# Side-chain chemistry at the interface of a nanobody and a Melainabacteria transcriptional regulator

A loop tyrosine, flanked by acidic helical residues, sits at the centre of the site examined here. The target is a transcriptional regulator from unclassified Candidatus Melainabacteria, possibly a single domain of it, and the binder is a 124-residue nanobody. All structures and binding outcomes are computational estimates, and none has been measured.

Target sequence: MKISSQEEYGLRCLLQVARLTSKGELASLEGIANAEHISSDYAAKLLTVLRQTNLVESVRGKNGGYKLTKLPETIYLDEVIRHLSGELFETESCQQFTGNDSKCVHISCCSIRSVWLSISQILFGILKKITLKDLMQKEDILTKYLKNDLSLAS

Starting nanobody sequence: QVQLVESGGGLVQAGDSLRLACAASGIGDLEYRVGWFRQAPGKEREYIARILDDGSGQYYADSVKGRYTISRDNAKNTAYLQMNSLKPEDTANYYCAANVYDSSRRTYGFKQYWGQGTQVTVSS

Co-folded model of the target and the binder:
């Protein structure tokens, strides 16, 4: 599985907004773009997706910017990833990989599809345990949380 | 329309137990995740605990770990917070929040609701 640019930088932009919102500040488009070393045009596209999914809201005016719509402890990572790129595996793979036909010959019973769906369920099962607040922590704190949570949950 | 109602708060002595409930109405068969939060006078709202939609994961803030237990009864669309060994610093207004997820419509997976809160007061 491959993390897309939209997933990676979309999540990075969301984290910048979350950190400034926790300080009672608005995150400007230019500030986000500068902090993530991406163009203002690309940051604007990412923030449009985040606004359309109601993860952030814009505040108009000269001193405007973006803020979170929800507490970061209530924003689950699987929900964020689904908004940025959809399911990590979708039934559309059977429609993409049809060989010479318009439909995959195994569409009614496919062991490969079952493997991809199971992997996707496992990955989203991990992501739903992580909140945006968890990602705002330092890496060592997050690593301890993930180890303890995975041990206790299994 | 989804509504959350907390109950079970009250005045208790240090060392006592209380059980809070968060009843969700208007939720039907939709999947939802529940978190508990508290706000003491003059303080920021504090995360306490959360439980996944199938009950498979329960997570706690360090301040309450070992004393509080979160659970849910999906047949009643109700989440519970069992609070044991209560201390005066646990005095706060307690809120539940739910993220309601509809797997058939991606936009519904992000709708969040809050209850009005229930007061817990722990005297020494």

Numbering is sequential along each chain and follows no antibody scheme. In the starting model, the central tyrosine, target Tyr76, meets all three of the binder's complementarity-determining regions (CDRs), while the binder's framework lies against target Leu71, Glu73 and Thr74. Each variant is made from the running best, initially the starting design, and compared with it.

## 1. Asparagine 99 to aspartate

The variant with asparagine 99 to aspartate in CDR3 is predicted to bind far less tightly than the running best. Binder Asn99 rests against target Tyr76 and hydrogen-bonds to the backbone of target Thr74; with aspartate, the nanobody cannot be placed reliably. Aspartate has nearly the same shape but cannot donate a side-chain hydrogen bond, and it brings a negative charge near target Glu79. Either could explain the loss, and Asn99 is retained.

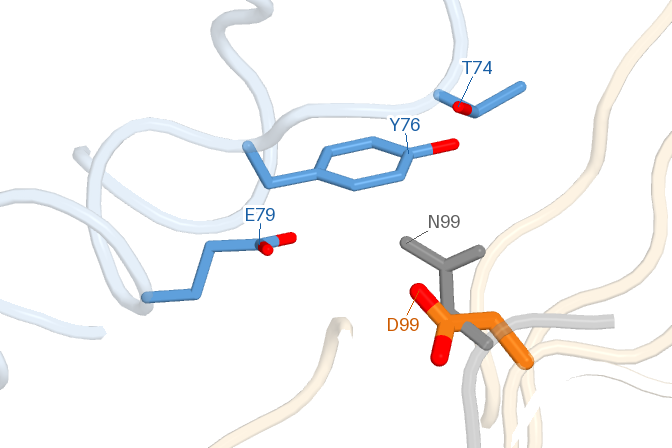
Asparagine 99 to aspartate, with the old side chain in gray, the new one in orange, and target Thr74, Tyr76 and Glu79 in blue. Dashes in these pictures mark polar contacts in a single prediction; the text follows the consensus of the predictions, so the two can differ.

## 2. Asparagine 99 to leucine and glutamine 112 to aspartate

Modelled with the target, the variant combining asparagine 99 to leucine and glutamine 112 to aspartate, both in CDR3, appears a much weaker binder. Binder Gln112 originally lies against target Lys70 and, like Asn99, hydrogen-bonds to target Thr74. No dependable pose emerges for the variant. Neither new side chain is a hydrogen-bond donor, so lost bonding at Thr74 is a plausible cause, although the two effects cannot be separated. Both mutations are dropped.

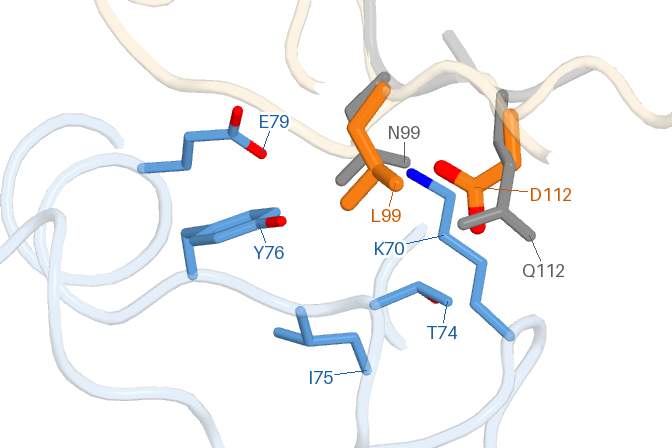
Asparagine 99 to leucine and glutamine 112 to aspartate, overlaid on the earlier pose beside target Lys70, Thr74, Tyr76 and Glu79.

## 3. Arginine 50 to lysine

Mutating arginine 50 to lysine in CDR2 should make binding far weaker. Binder Arg50 sits against target Tyr76 and Thr131, forms a salt bridge with target Asp134, and hydrogen-bonds to target Tyr145 and the Lys129 backbone. The lysine variant has no well-defined position on the target. Positive charge alone therefore seems insufficient, probably because a compact amine cannot reproduce the flat surface and spread of donors of a guanidinium group. Arg50 stays.

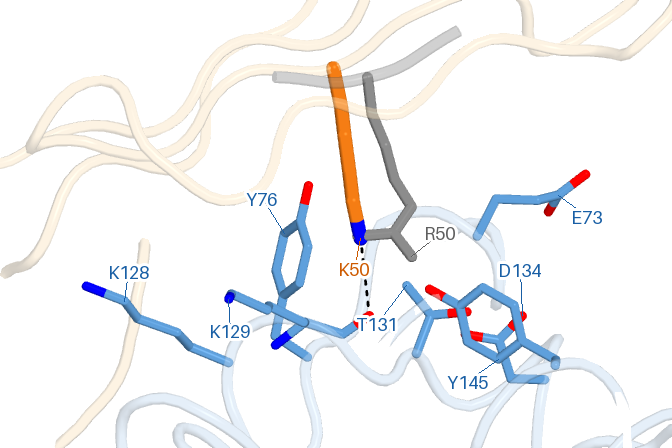
Arginine 50 to lysine among target Tyr76, Lys129, Thr131, Asp134 and Tyr145.

## 4. Phenylalanine 110 to tyrosine

With phenylalanine 110 to tyrosine in CDR3, the nanobody is expected to bind about as before. Binder Phe110 contacts target Glu79, whereas Tyr110 lies against target Thr53 and Asn54 and makes a backbone hydrogen bond with the latter. The more polar ring apparently exchanges one set of contacts for another of similar value. The running best is unchanged.

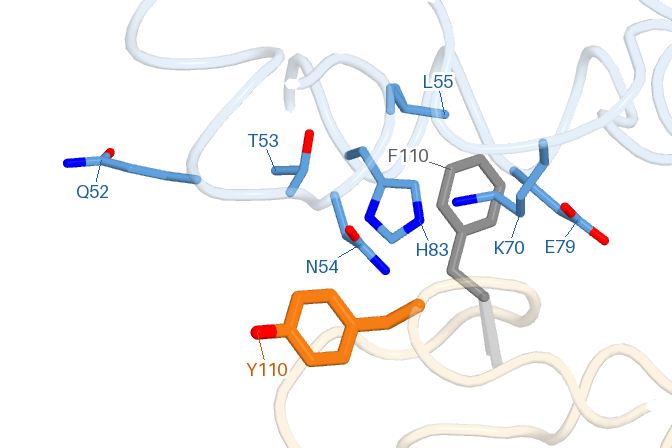
Phenylalanine 110 to tyrosine, with target Thr53, Asn54, Glu79 and His83.

## 5. Aspartate 53 to serine and threonine 107 to proline

Together, aspartate 53 to serine in CDR2 and threonine 107 to proline in CDR3 render predicted binding much less potent. Binder Asp53 originally forms a salt bridge with target Lys128, and binder Thr107 only grazes target His83. The variant's placement is too uncertain to assign contacts. Serine removes a charge pair, while proline restricts the backbone and may reshape CDR3, but neither can be singled out. Both are discarded.

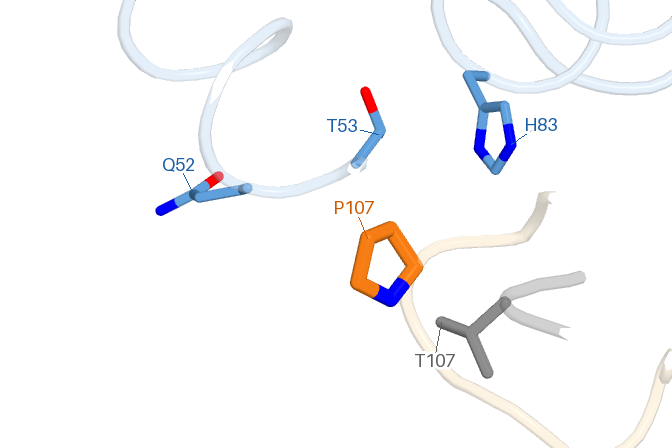
Threonine 107 to proline, overlaid on the earlier pose near target Gln52, Thr53 and His83.

## 6. Arginine 33 to histidine and phenylalanine 110 to alanine

The complex carrying arginine 33 to histidine in CDR1 and phenylalanine 110 to alanine in CDR3 is computed to be far less tight than that of the running best. Binder Arg33 leans on target Tyr76 and pairs with target Asp78 and Glu79, the latter also touched by binder Phe110. The variant yields no trustworthy binding mode. Histidine is shorter and mostly neutral, and alanine removes a ring, so either or both could be responsible. Neither is kept.

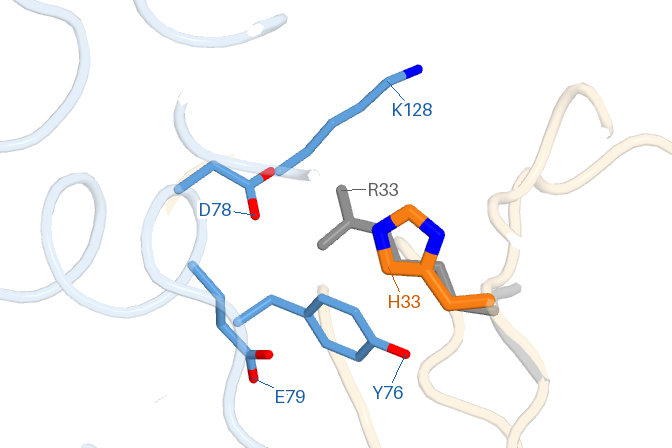
Arginine 33 to histidine, with target Tyr76, Asp78, Glu79 and Lys128.

## 7. Glycine 109 to leucine

The variant with glycine 109 to leucine in CDR3 appears a stronger binder in the model. Binder Gly109 has no persistent contact with the target, whereas Leu109 rests on target His83. Leucine plausibly adds buried surface against the imidazole ring, and replacing glycine may also make the loop less flexible. This variant becomes the running best.

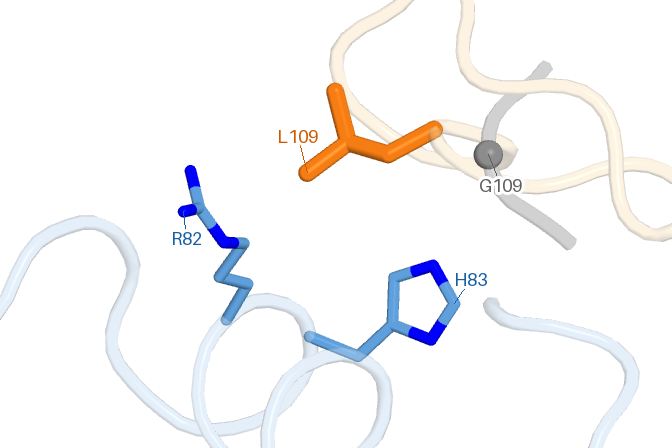
Glycine 109 to leucine beside target Arg82 and His83.

## 8. Phenylalanine 110 to asparagine

Introducing phenylalanine 110 to asparagine should weaken binding greatly. In the running best, this CDR3 ring lies against target Glu79 and Arg82; Asn110 merely brushes target Lys70, and the nanobody shifts. Binder Arg33 loses its salt bridge to target Glu79, and binder Arg50 and Tyr59 leave target Thr131 and Leu150, respectively.

Binder Asp54 gains a salt bridge to target Lys128 and binder Tyr108 meets target Glu79, evidently without compensating. Since tyrosine is tolerated at position 110, a large ring probably helps seat the nanobody. Phe110 is retained.

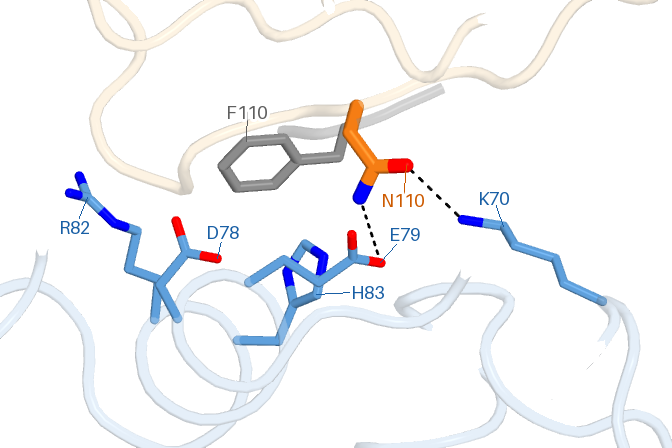
Phenylalanine 110 to asparagine, with target Lys70, Glu79, Arg82 and His83.

## 9. Tyrosine 59 to histidine and lysine 111 to arginine

Carrying tyrosine 59 to histidine in CDR2 and lysine 111 to arginine in CDR3, the nanobody is predicted to bind more readily. Binder Tyr59 contacts target Leu150, while His59 instead sits against target Tyr145. Position 111 makes no lasting target contact with either side chain. Elsewhere, binder Leu52 reaches target Lys129 and binder Asp54 pairs with target Lys128, although binder Arg50 loses its contact with target Thr131 and its salt bridge to target Asp134.

The smaller ring may let CDR2 settle differently, but an indirect contribution from Arg111 cannot be excluded. Both mutations enter the running best.

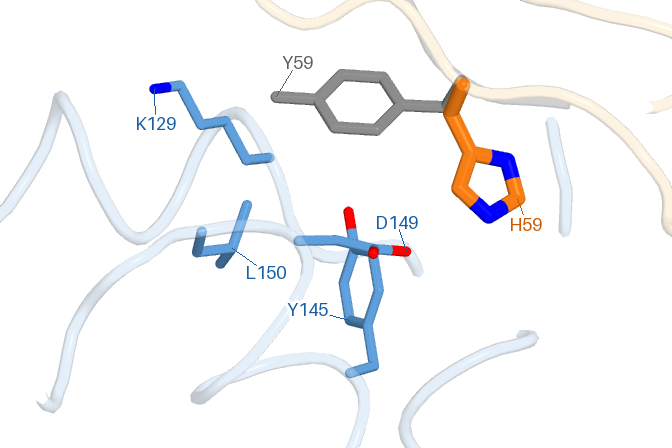
Tyrosine 59 to histidine, with target Lys129, Tyr145, Asp149 and Leu150.

## 10. Tyrosine 108 to leucine

Tyrosine 108 to leucine in CDR3 leaves the binder's predicted potency about the same. Binder Tyr108 has only marginal contact with target His83, and Leu108 lies against target Thr53. The aromatic ring seems dispensable at this peripheral position, but the new contact brings no evident gain. Tyr108 remains.

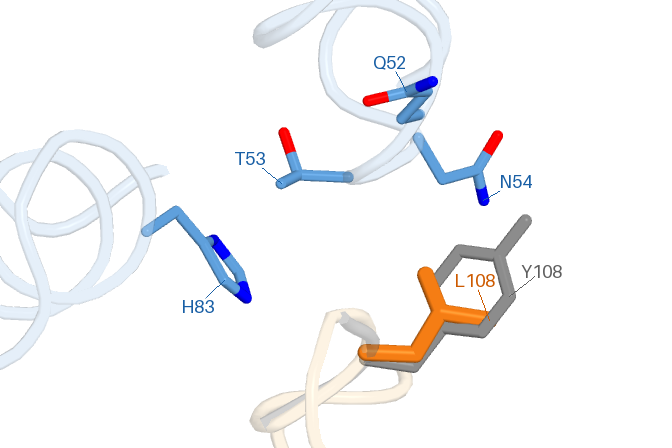
Tyrosine 108 to leucine near target Gln52, Thr53, Asn54 and His83.

## 11. Glycine 57 to phenylalanine

The variant with glycine 57 to phenylalanine in CDR2 is computed to bind more tightly than the running best. Binder Gly57 scarcely reaches target Lys129, whereas Phe57 lies across target Lys129 and Leu150. The leucine and the lysine's aliphatic stem probably offer the ring a nonpolar surface to cover. Binder Arg50 also recovers target Thr131 and Asp134, and framework Phe37 meets target Glu73.

Binder Asp53 and Asp54 lose their salt bridges to target Lys128, suggesting that these pairs are expendable in this setting. Phe57 joins the running best.

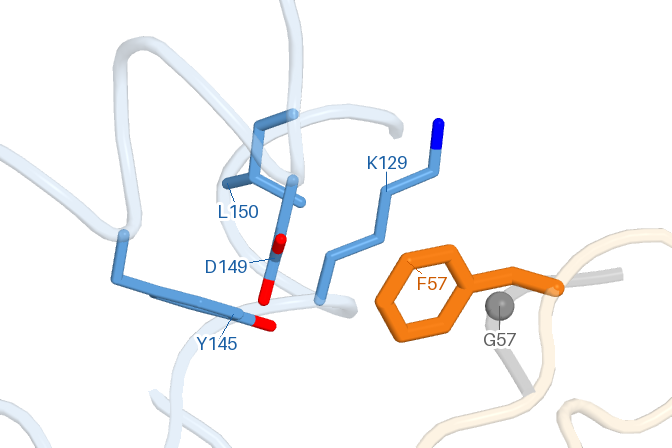
Glycine 57 to phenylalanine, with target Lys129, Tyr145, Asp149 and Leu150.

## 12. Leucine 30 to serine and serine 103 to lysine

In the modelled complex, the variant with leucine 30 to serine in CDR1 and serine 103 to lysine in CDR3 seems no different as a binder. Neither position consistently touches the target before or after mutation, which probably explains why the changes in polarity and charge matter so little. Neither is carried forward.

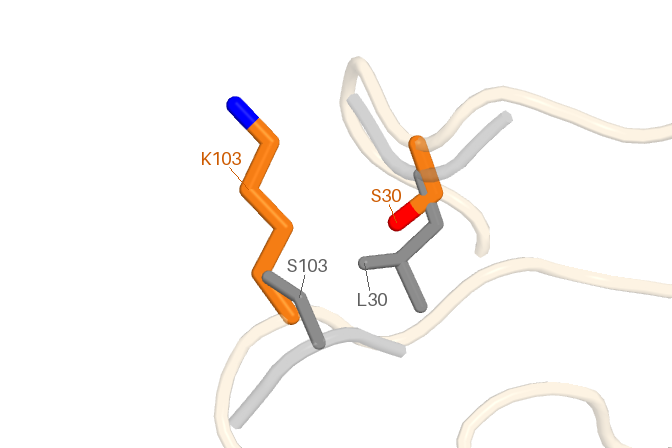
Leucine 30 to serine and serine 103 to lysine, with no target residue close enough to draw.

## 13. Serine 103 to lysine and phenylalanine 110 to asparagine

Adding serine 103 to lysine and phenylalanine 110 to asparagine, both in CDR3, should make binding weaker. Position 103 remains off the interface. Binder Phe110 now rests on target Glu79 and His83, whereas Asn110 only skims target Gln52, Thr53, Asn54, Lys70 and His83. Losing the ring is the likelier cause, given that Asn110 alone is unfavorable in variant 8 and Lys103 is tolerated in variant 12. The running best stands.

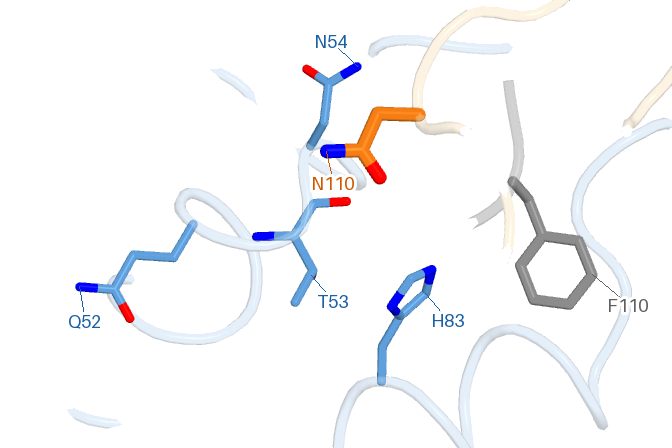
Phenylalanine 110 to asparagine, with the earlier binder overlaid on the new pose near target Gln52, Thr53, Asn54 and His83.

## 14. Leucine 30 to serine

With leucine 30 to serine alone, the nanobody is expected to bind much as before. Neither side chain at this CDR1 position engages the target, and an added contact between binder Leu109 and target Arg82 has no evident benefit. This argues against two large effects cancelling in variant 12. Leu30 is kept.

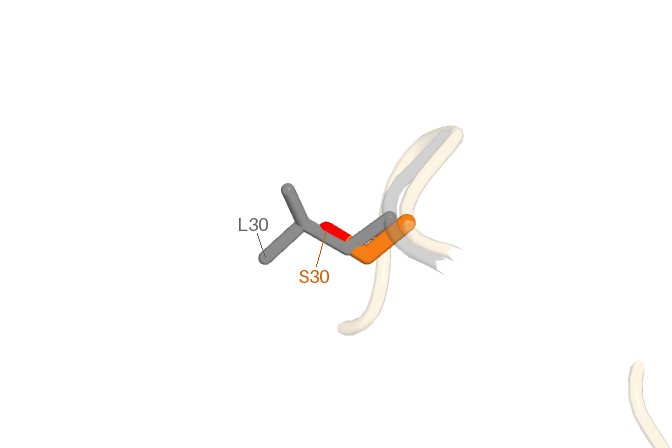
Leucine 30 to serine, with no target residue near enough to show.

## 15. Arginine 50 to glycine

Arginine 50 to glycine in CDR2 renders predicted binding far less potent. Binder Gly50 maintains none of the arginine's contacts with target Tyr76, Lys129, Thr131, Asp134 and Tyr145, and binder Asn99 also loses its packing against Tyr76. Together with the lysine variant, this suggests that the site depends on both the reach and the hydrogen-bonding geometry of arginine. Arg50 is retained.

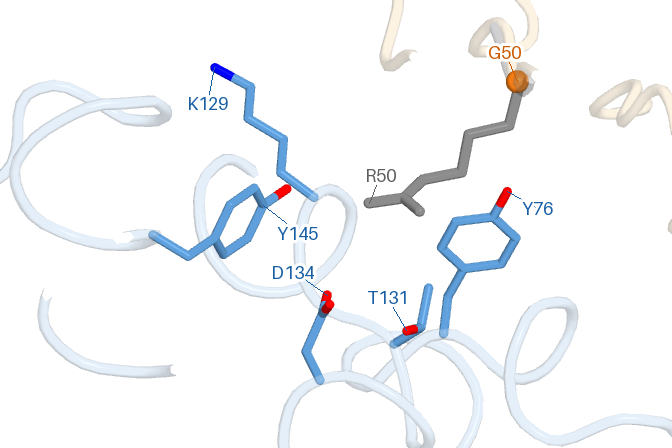
Arginine 50 to glycine among target Tyr76, Lys129, Thr131, Asp134 and Tyr145.

## The resulting design and the target's preferences

The overall best is variant 11, which carries glycine 57 to phenylalanine, tyrosine 59 to histidine, glycine 109 to leucine and lysine 111 to arginine. It is predicted to bind far more tightly than the starting design, and its interface is modelled with confidence.

Final nanobody sequence: QVQLVESGGGLVQAGDSLRLACAASGIGDLEYRVGWFRQAPGKEREYIARILDDGSFQHYADSVKGRYTISRDNAKNTAYLQMNSLKPEDTANYYCAANVYDSSRRTYLFRQYWGQGTQVTVSS

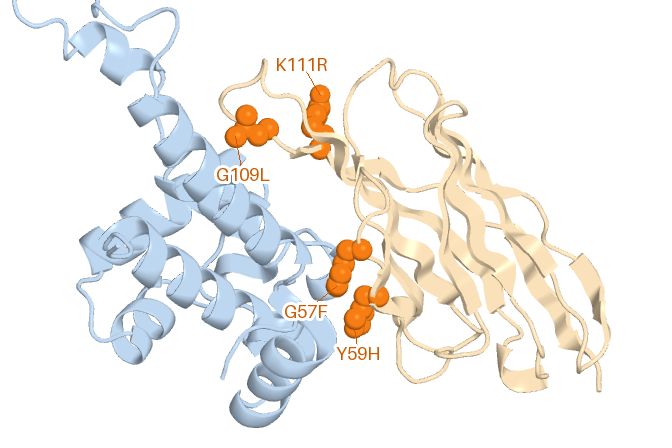
The whole final complex, with the target in pale blue, the binder in pale orange, and side chains that differ from the start as orange spheres.

The predictions favor a precise polar core around target Tyr76. The clearest preferences are arginine at binder position 50, reaching toward target Asp134 and Tyr145, and asparagine at 99, which in the final model hydrogen-bonds to target Glu79 and the Thr74 backbone. Binder Arg33 complements target Asp78 and Glu79, and binder Gln112 bonds to target Thr74, although each is mutated only alongside another position. Framework Phe37, Arg45, Tyr47 and Trp114 cover the target from Leu71 to Thr74 and remain untested.

Around that core, the predictions favor bulky nonpolar side chains in place of glycine: phenylalanine at binder position 57, against target Lys129 and Leu150, and leucine at 109, although its contact with target His83 does not persist in every model. They also favor an aromatic ring at binder position 110, and His59 with Arg111 as a pair. Binder positions 30, 103 and 108 tolerate the substitutions tried.

The changes predicted to cost binding are lysine or glycine at binder position 50, a negative charge at 99, and a small polar residue at 110. In the core, even a replacement of the same charge or shape is best avoided if it alters the hydrogen bonds that the side chain can make.